The target is an acetyl-coenzyme A synthetase N-terminal domain-containing protein, or one domain of it: MASAKIEKGSEEWQVFMDYWQFIQKYYSPDNADSWWDEVVKSGESLINKYKGMEIEERARQLVLSHFAWLEITYRKEKSKK

The starting binder is an antibody Fv: VH: QVQLVQSGAEVKKPGASVKVSCKASGYDIEIYRMNWMRQAPGQGLEWMGWIRPLRAEIKYADKFQGRVTFTLDTSISTAYMELSRLRSDDTAVYYCARGGFPFRGVLYWGQGTLVTVSS VL: DVVMTQSPLSLPVTLGQPASISCRSSQSLVDRDGDTYLHWYLQKPGQSPQLLIYKVSKKFSGVPDRFSGSGSGTDFTLKISRVEAEDVGVYYCMQDLEWPATFGQGTKLEIK

Predicted complex (target, then binder):
Amino acid sequence: MASAKIEKGSEEWQVFMDYWQFIQKYYSPDNADSWWDEVVKSGESLINKYKGMEIEERARQLVLSHFAWLEITYRKEKSKK
Amino acid sequence: QVQLVQSGAEVKKPGASVKVSCKASGYDIEIYRMNWMRQAPGQGLEWMGWIRPLRAEIKYADKFQGRVTFTLDTSISTAYMELSRLRSDDTAVYYCARGGFPFRGVLYWGQGTLVTVSS
Amino acid sequence: DVVMTQSPLSLPVTLGQPASISCRSSQSLVDRDGDTYLHWYLQKPGQSPQLLIYKVSKKFSGVPDRFSGSGSGTDFTLKISRVEAEDVGVYYCMQDLEWPATFGQGTKLEIK
Repeated sequence: MASAKIEKGSEEWQVFMDYWQFIQKYYSPDNADSWWDEVVKSGESLINKYKGMEIEERARQLVLSHFAWLEITYRKEKSKK
Repeated sequence: QVQLVQSGAEVKKPGASVKVSCKASGYDIEIYRMNWMRQAPGQGLEWMGWIRPLRAEIKYADKFQGRVTFTLDTSISTAYMELSRLRSDDTAVYYCARGGFPFRGVLYWGQGTLVTVSS
Repeated sequence: DVVMTQSPLSLPVTLGQPASISCRSSQSLVDRDGDTYLHWYLQKPGQSPQLLIYKVSKKFSGVPDRFSGSGSGTDFTLKISRVEAEDVGVYYCMQDLEWPATFGQGTKLEIK
């Protein structure tokens, strides 16, 4: 693994493994309100797992990025031009 | 529990600016859109726009474009609305309100801030 | 902008009787996934608006069962099966499918 920059078992590695599982579980937007509530709750749980650690902000930014992506793919705003 | 607490009433002269604060608690202010509405005396509700902290997205209603600015200080979980070049017809109660995720209307409202513009 | 038109604008009701408020939009409020972005708010005297019904018919947490919403496309109705004294206030419909989000003119419900 000469090109690996993220060591297996490191905090950063663990965050990316958790993030991968998170985006797989919440991959395709659903129109059920309970599904969206689960997304937020699960994302907050992921971030809280790393609360107080150096990597916490990385975890937070990954989760928030996926929230934004899900919303973009779920509903496009119509042009206001 | 979600709570939005706004700054106190303001009296302003025409041409001045006003900045209303909205402190959020009970949730992560970066997740949800913060909407701003106003209600002139004896009139209905008017949407002014929203700010979404994530990716610094902002939408202003065309009527207010160029006069209103939404800002946010995430370190103290506080949103701000500043309206400039005030005129007497800007006299209203101004509300902050948290949207749903995704779009599910406006769910939680601040208590309102009366801004009176008089010469 | 999407125009939201409510009727009636004034609604005196005898305590314990039903009430019905109509809201019409100038264009369809249905998105590409079939969701309809029409919401109902109550503003009690001296208070901030509060959400009652979102997406046409879904009751927000803590809203009494006597409130119900229905409709489709551009024509929507809020019903109160038996009006209580605490229901006094101004009811607004609102759409947030299109920006700017827009509200109806309001319906003032009073006990006569």

The site is mostly helical. A hydrophobic patch of W36, V40, L64, F67 and A68 is bordered by acidic D33, D37 and E71 and basic R60 and R75. Binder residues are marked HC (heavy chain) or LC (light chain), and unmarked residues belong to the target. Numbering is sequential along each chain and follows no antibody scheme. All structures and effects on binding here are a prediction model's presumably reasonable guesses, and none is measured.

Each mutant is built on and compared with the template, the best design so far.

## Mutant 1

What happens with HC R55L and LC R32S? HC R55 in CDR-H2 rests against A68, while LC R32 in CDR-L1 only grazes K76.

The pair is predicted to stabilize the complex greatly, and this mutant becomes the template. HC L55 nestles against A68, E71 and I72, and LC S32 hydrogen-bonds to the S79 backbone. Elsewhere, HC I31 reaches L64 and HC E57 forms a salt bridge with R75. Leucine probably suits the nonpolar A68 and I72 better than arginine does, though either substitution could supply the gain.

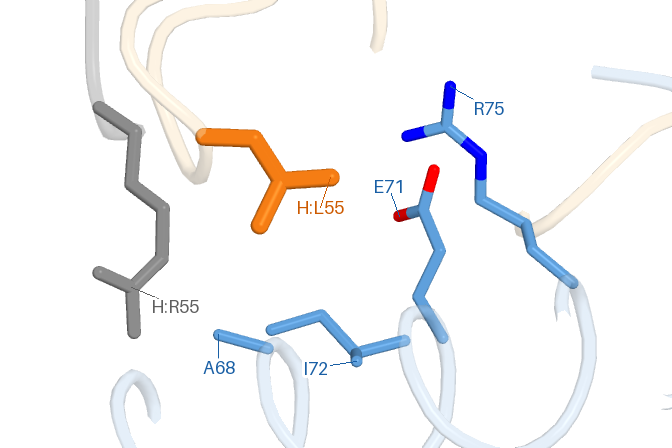
HC R55L near A68, E71, I72 and R75, with the old binder laid onto the new pose, the old side chain gray, the new one orange and target residues blue. In every panel, a dashed line is a polar contact in that particular model; the description keeps to bonds found in a majority of the models.

## Mutant 2

What does HC R52Y do on its own? This CDR-H2 arginine makes a salt bridge with E71.

The substitution is predicted to stabilize the complex and is carried forward. HC Y52 hydrogen-bonds to E71 and lies against it. The tyrosine likely offers a closer fit while still giving the carboxylate a polar partner.

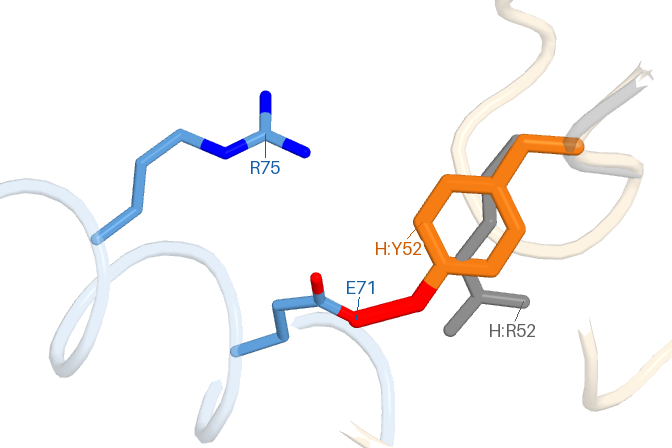
HC R52Y beside E71 and R75.

## Mutant 3

How do HC F103R, HC G105I and LC L97F fare together? In the template's CDR-H3, HC F103 touches K80 and HC G105 has no steady partner. LC L97 in CDR-L3 just brushes K80.

Predicted stability is about the same, so the template stays. HC R103 lies against D33 and forms a salt bridge with D37, while the other new side chains make no lasting contact. HC E30 loses touch with L64, which may offset the new bridge.

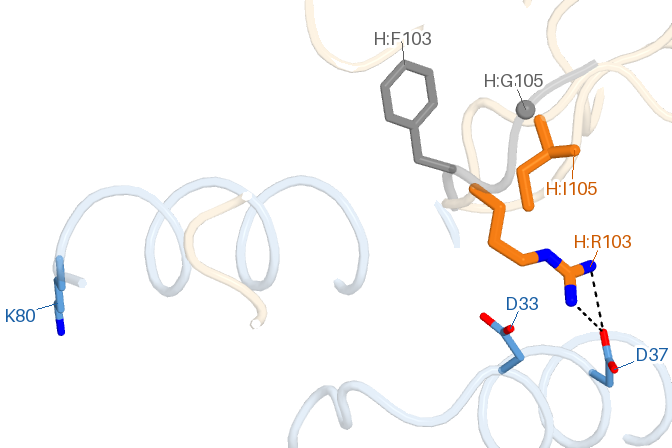
HC F103R and HC G105I with D33, D37 and K80.

## Mutant 4

What if HC E57Y and HC P102W bring in aromatic rings? HC E57 in CDR-H2 pairs with R75, and HC P102 in CDR-H3 sits against W36 and Y74.

This combination is predicted to destabilize the complex severely and is dropped. HC Y57 finds no steady partner. HC W102 contacts D33, W36 and D37, with a hydrogen bond to D37 and a backbone hydrogen bond to R75. The pose shifts, bringing LC D35 near the like-charged D33 and breaking the bridges from HC R33 to E71 and LC D31 to K78. The bulky tryptophan may force this shift, but losing the R75 bridge could also matter.

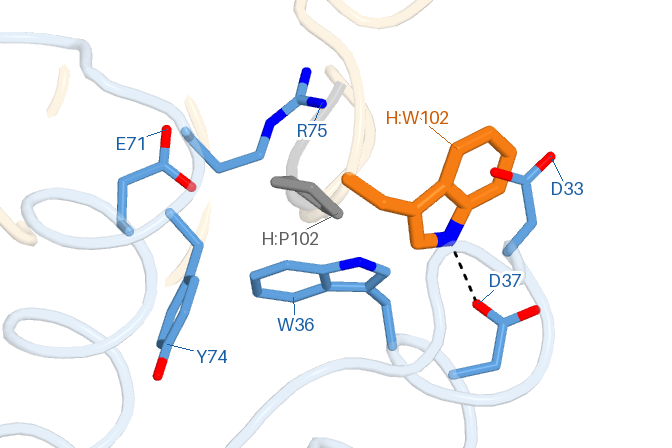
HC P102W among D33, W36, D37, Y74 and R75.

## Mutant 5

What follows from HC R52Y's successor HC Y52K, together with HC R104P and LC K58N? HC Y52 touches and hydrogen-bonds to E71. HC R104 in CDR-H3 bridges to D33 and D37, and LC K58 in CDR-L2 also pairs with D33.

Together they are predicted to destabilize the complex, and none is kept. HC K52 forms a salt bridge with E71 while HC R33 loses its own. HC P104 and LC N58 let go of the target, although HC F103 gains contact with D33, W36 and Y74. Plausible costs are the missing tyrosine ring and the reduced pairing with D33 and D37.

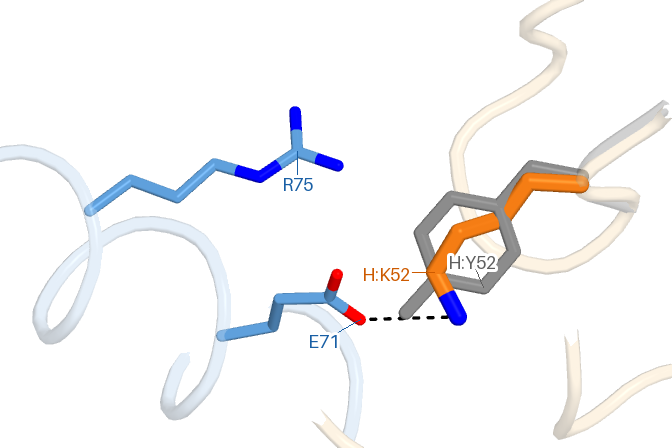
HC Y52K next to E71 and R75.

## Mutant 6

Does LC L97E make a difference? The leucine lies at the fringe of the interface, only skimming K80.

The prediction is essentially unchanged, and the template stands. LC E97 makes no steady contact, so it is probably too peripheral to pair with the lysine.

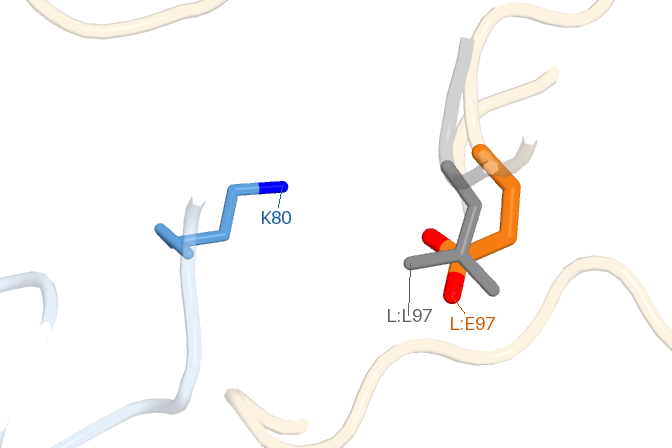
LC L97E and K80.

## Mutant 7

How does the complex respond to HC L54R, LC Y37F and LC W99P? HC L54 in CDR-H2 covers L64, F67 and A68. LC Y37 in CDR-L1 grazes K78 and K80, and LC W99 in CDR-L3 grazes K80 and K81.

A large destabilization is predicted, and the mutant is set aside. HC R54 touches L64 and hydrogen-bonds to its backbone but gives up F67 and A68. Both new LC residues lack steady contacts, while HC F103 picks up Y74. A charge on the hydrophobic patch is a likely cost, though the proline might also distort CDR-L3.

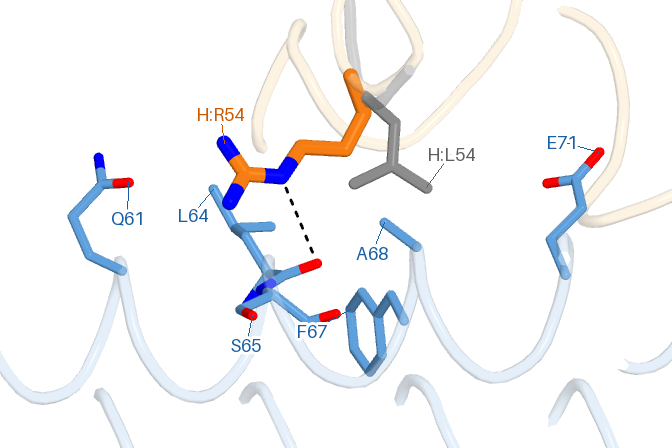
HC L54R with Q61, L64, S65, F67, A68 and E71.

## Mutant 8

What comes of HC E30F? This CDR-H1 glutamate forms a salt bridge with R60 and leans on L64.

The substitution is predicted neither to stabilize nor to destabilize the complex appreciably, and it is not adopted. HC F30 keeps the L64 contact without the bridge. That bridge may be worth little, or the ring may make up for it.

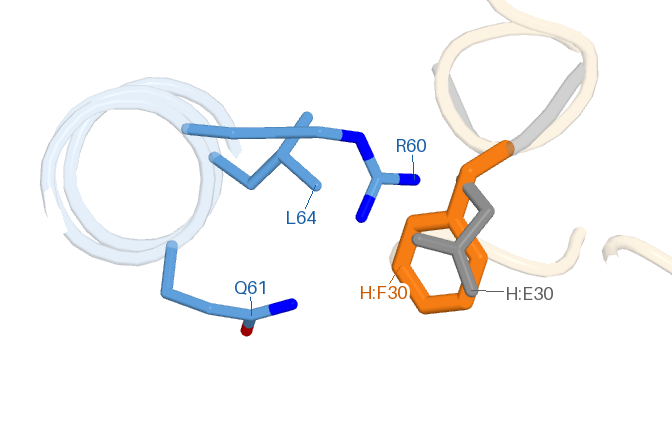
HC E30F near R60, Q61 and L64.

## Mutant 9

What about LC D33H? The CDR-L1 aspartate lies against K78.

The complex is predicted to be about as stable as before, leaving the template in place. LC H33 contacts Y74 and E77 instead, and HC E30 slips off L64. This looks like an even exchange at the rim.

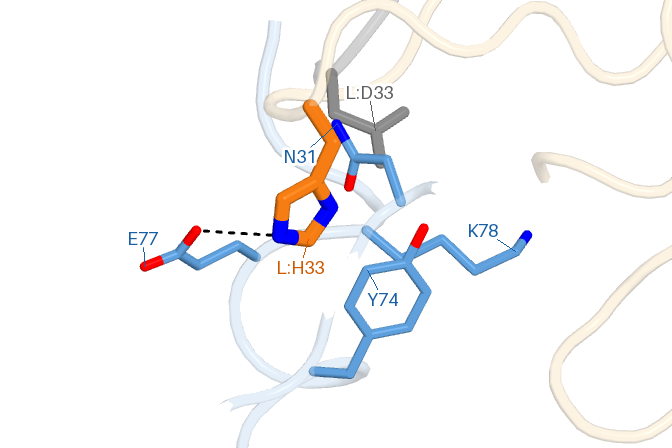
LC D33H with N31, Y74, E77 and K78.

## Mutant 10

How does LC Y37P affect the complex? The tyrosine has only glancing contact with K78 and K80.

Predicted stability hardly moves, and the template is retained. LC P37 has no steady partner, which suggests the ring contributes little to this interface.

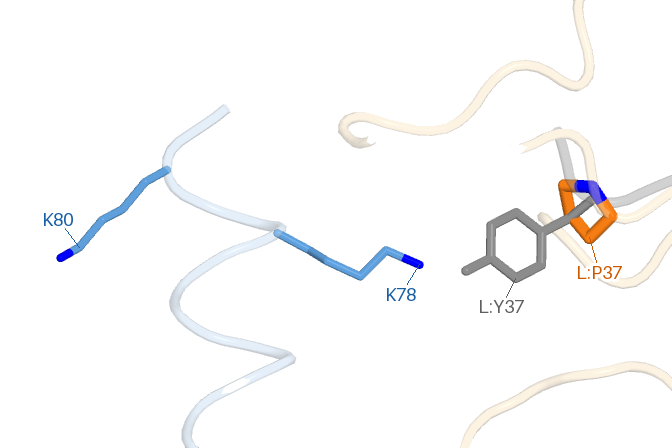
LC Y37P near K78 and K80.

## Mutant 11

What happens when LC S32A removes a hydroxyl? In the current template, the serine hydrogen-bonds to the K78 backbone.

The effect is predicted to be neutral, so serine stays. LC A32 touches K81 instead. The hydrogen bond appears dispensable, perhaps because water can replace it.

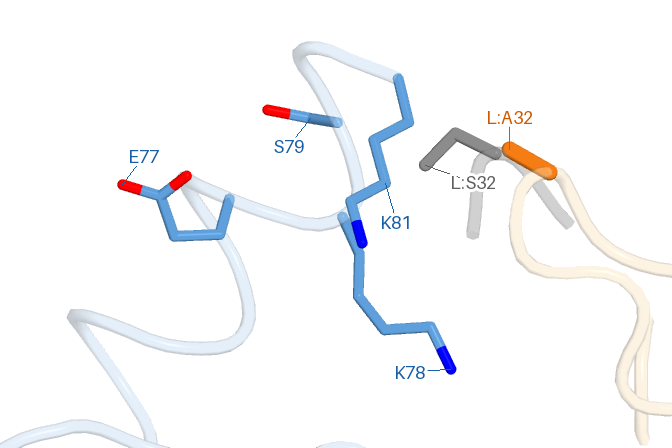
LC S32A beside E77, K78, S79 and K81.

## Mutant 12

What do HC L54M and LC S32Y do together? HC L54 spans L64, F67 and A68, and LC S32 bonds to the K78 backbone.

They are predicted to destabilize the complex and are left behind. HC M54 holds F67 and A68 but loses L64. LC Y32 lies along E77, K78 and S79 and hydrogen-bonds to the E77 backbone. Poorer coverage of the hydrophobic patch may outweigh these additions, although the tyrosine could itself be unfavorable.

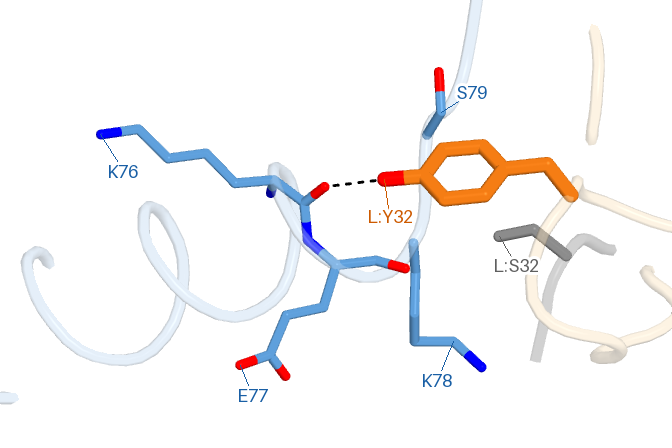
LC S32Y alongside K76, E77, K78 and S79.

## Mutant 13

What is the effect of HC F101I with HC F103W? In CDR-H3, HC F101 contacts W36, V40, F67 and E71, while HC F103 touches K80.

Little change in stability is predicted, and the template remains. HC I101 retains only W36, HC W103 has no lasting contact, and HC R33 loses its bridge to E71. The contacts do not explain why these losses cost so little.

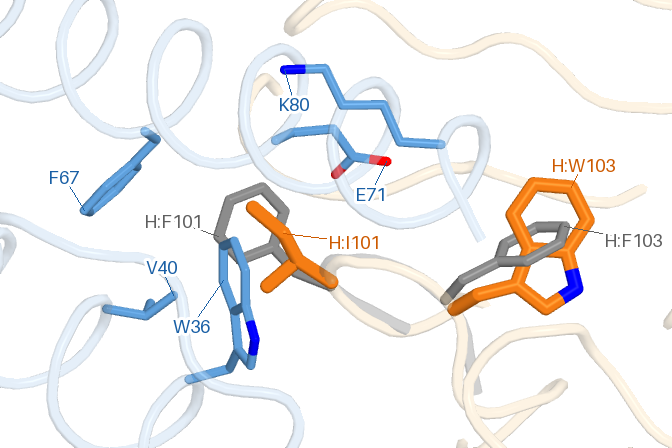
HC F101I and HC F103W with W36, V40, F67, E71 and K80.

## Mutant 14

How do HC P102L and LC D33L fare? The proline rests on W36 and Y74, and the aspartate on K78.

The leucines are predicted to destabilize the complex, so neither is kept. HC L102 has the same partners as the proline, and LC L33 touches Y74, E77, K78 and K81. Possibly the proline holds CDR-H3 in shape, or the lysine-rich end of the target disfavors a hydrophobic neighbor.

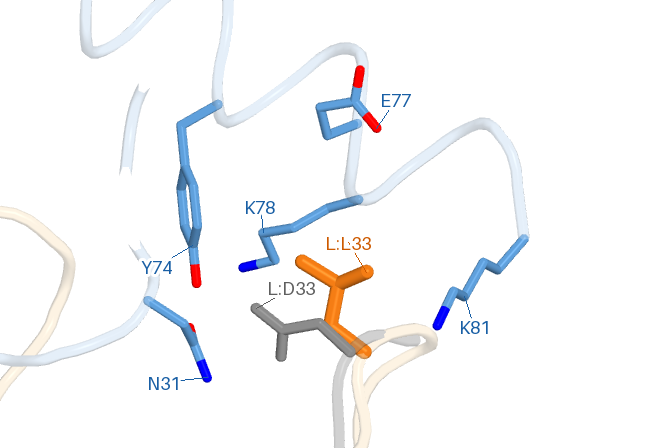
LC D33L among N31, Y74, E77, K78 and K81.

## Mutant 15

What results from combining HC I31V, HC F103R and LC K58N? HC I31 in CDR-H1 touches L64 and F67, HC F103 touches K80, and LC K58 pairs with D33.

The set is predicted to stabilize the complex, making this the new template. HC V31 keeps only F67, HC R103 sits near the like-charged K78, and LC N58 has no steady partner. These contacts do not account for the gain. HC F103R and LC K58N also occur in neutral mutant 3 and unfavorable mutant 5, respectively, and no single substitution can take the credit.

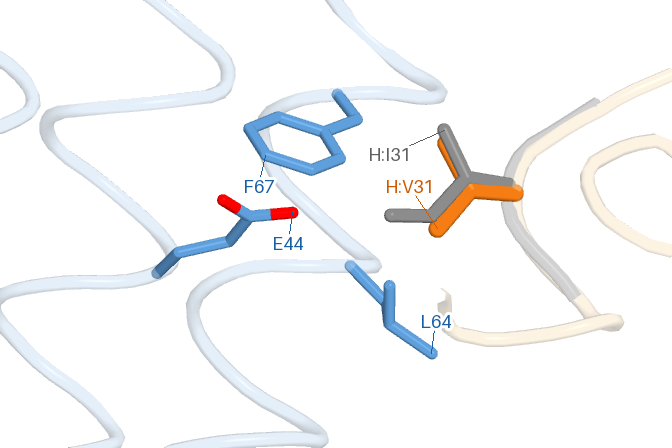
HC I31V near E44, L64 and F67.

## Mutant 16

What if HC L54I accompanies HC F101V? HC L54 covers L64, F67 and A68, and HC F101 now contacts W36, V40 and F67.

This pair is predicted to destabilize the complex and is not carried forward. HC I54 keeps the leucine's partners, whereas HC V101 reaches only W36. Isoleucine at HC 101 shows a similar loss in neutral mutant 13, so the cost may come from valine's still smaller size or the altered branching at HC 54.

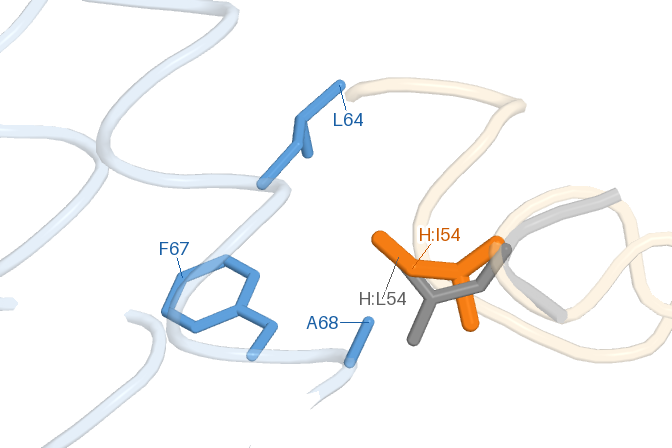
HC L54I against L64, F67 and A68.

## The resulting design

Mutant 15 is the best overall. Its accumulated substitutions, HC I31V, HC R52Y, HC R55L, HC F103R, LC R32S and LC K58N, are predicted to stabilize the complex greatly relative to the start, and its interface is modelled with confidence.

Its sequence is: VH: QVQLVQSGAEVKKPGASVKVSCKASGYDIEVYRMNWMRQAPGQGLEWMGWIYPLLAEIKYADKFQGRVTFTLDTSISTAYMELSRLRSDDTAVYYCARGGFPRRGVLYWGQGTLVTVSS VL: DVVMTQSPLSLPVTLGQPASISCRSSQSLVDSDGDTYLHWYLQKPGQSPQLLIYKVSNKFSGVPDRFSGSGSGTDFTLKISRVEAEDVGVYYCMQDLEWPATFGQGTKLEIK

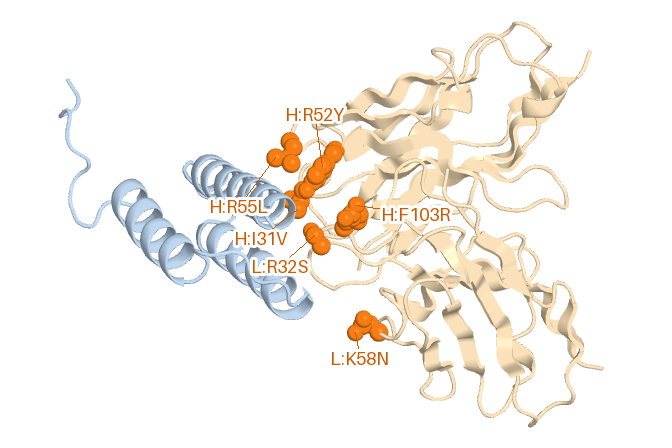
The whole final complex, with the target pale blue, the binder pale orange and side chains that differ from the start as orange spheres.

## What does this target want from a binder?

The predictions favor nonpolar side chains on the helical face: HC L54 over L64, F67 and A68, HC L55 by A68 and I72, and compact HC P102 against W36 and Y74. HC F101 covers W36, V40 and F67, though isoleucine is tolerated there in one combination. At HC 52, facing E71, tyrosine is preferred to arginine, the only gain traced to a single substitution.

Around this core, the favored design keeps complementary charges: HC D28 and HC E30 with R60, HC E57 with R75, HC R104 with D37, LC K55 with D33, and LC D31 and LC D33 with K78. Not every rim contact seems necessary, since single substitutions at HC 30, LC 32, LC 33, LC 37 and LC 97 change little.

The predictions argue against replacing HC L54 or HC P102, and against removing the charge of HC E57 or HC R104. Every mutant that does so is predicted to destabilize the complex, even when it adds contacts, although each also carries other substitutions.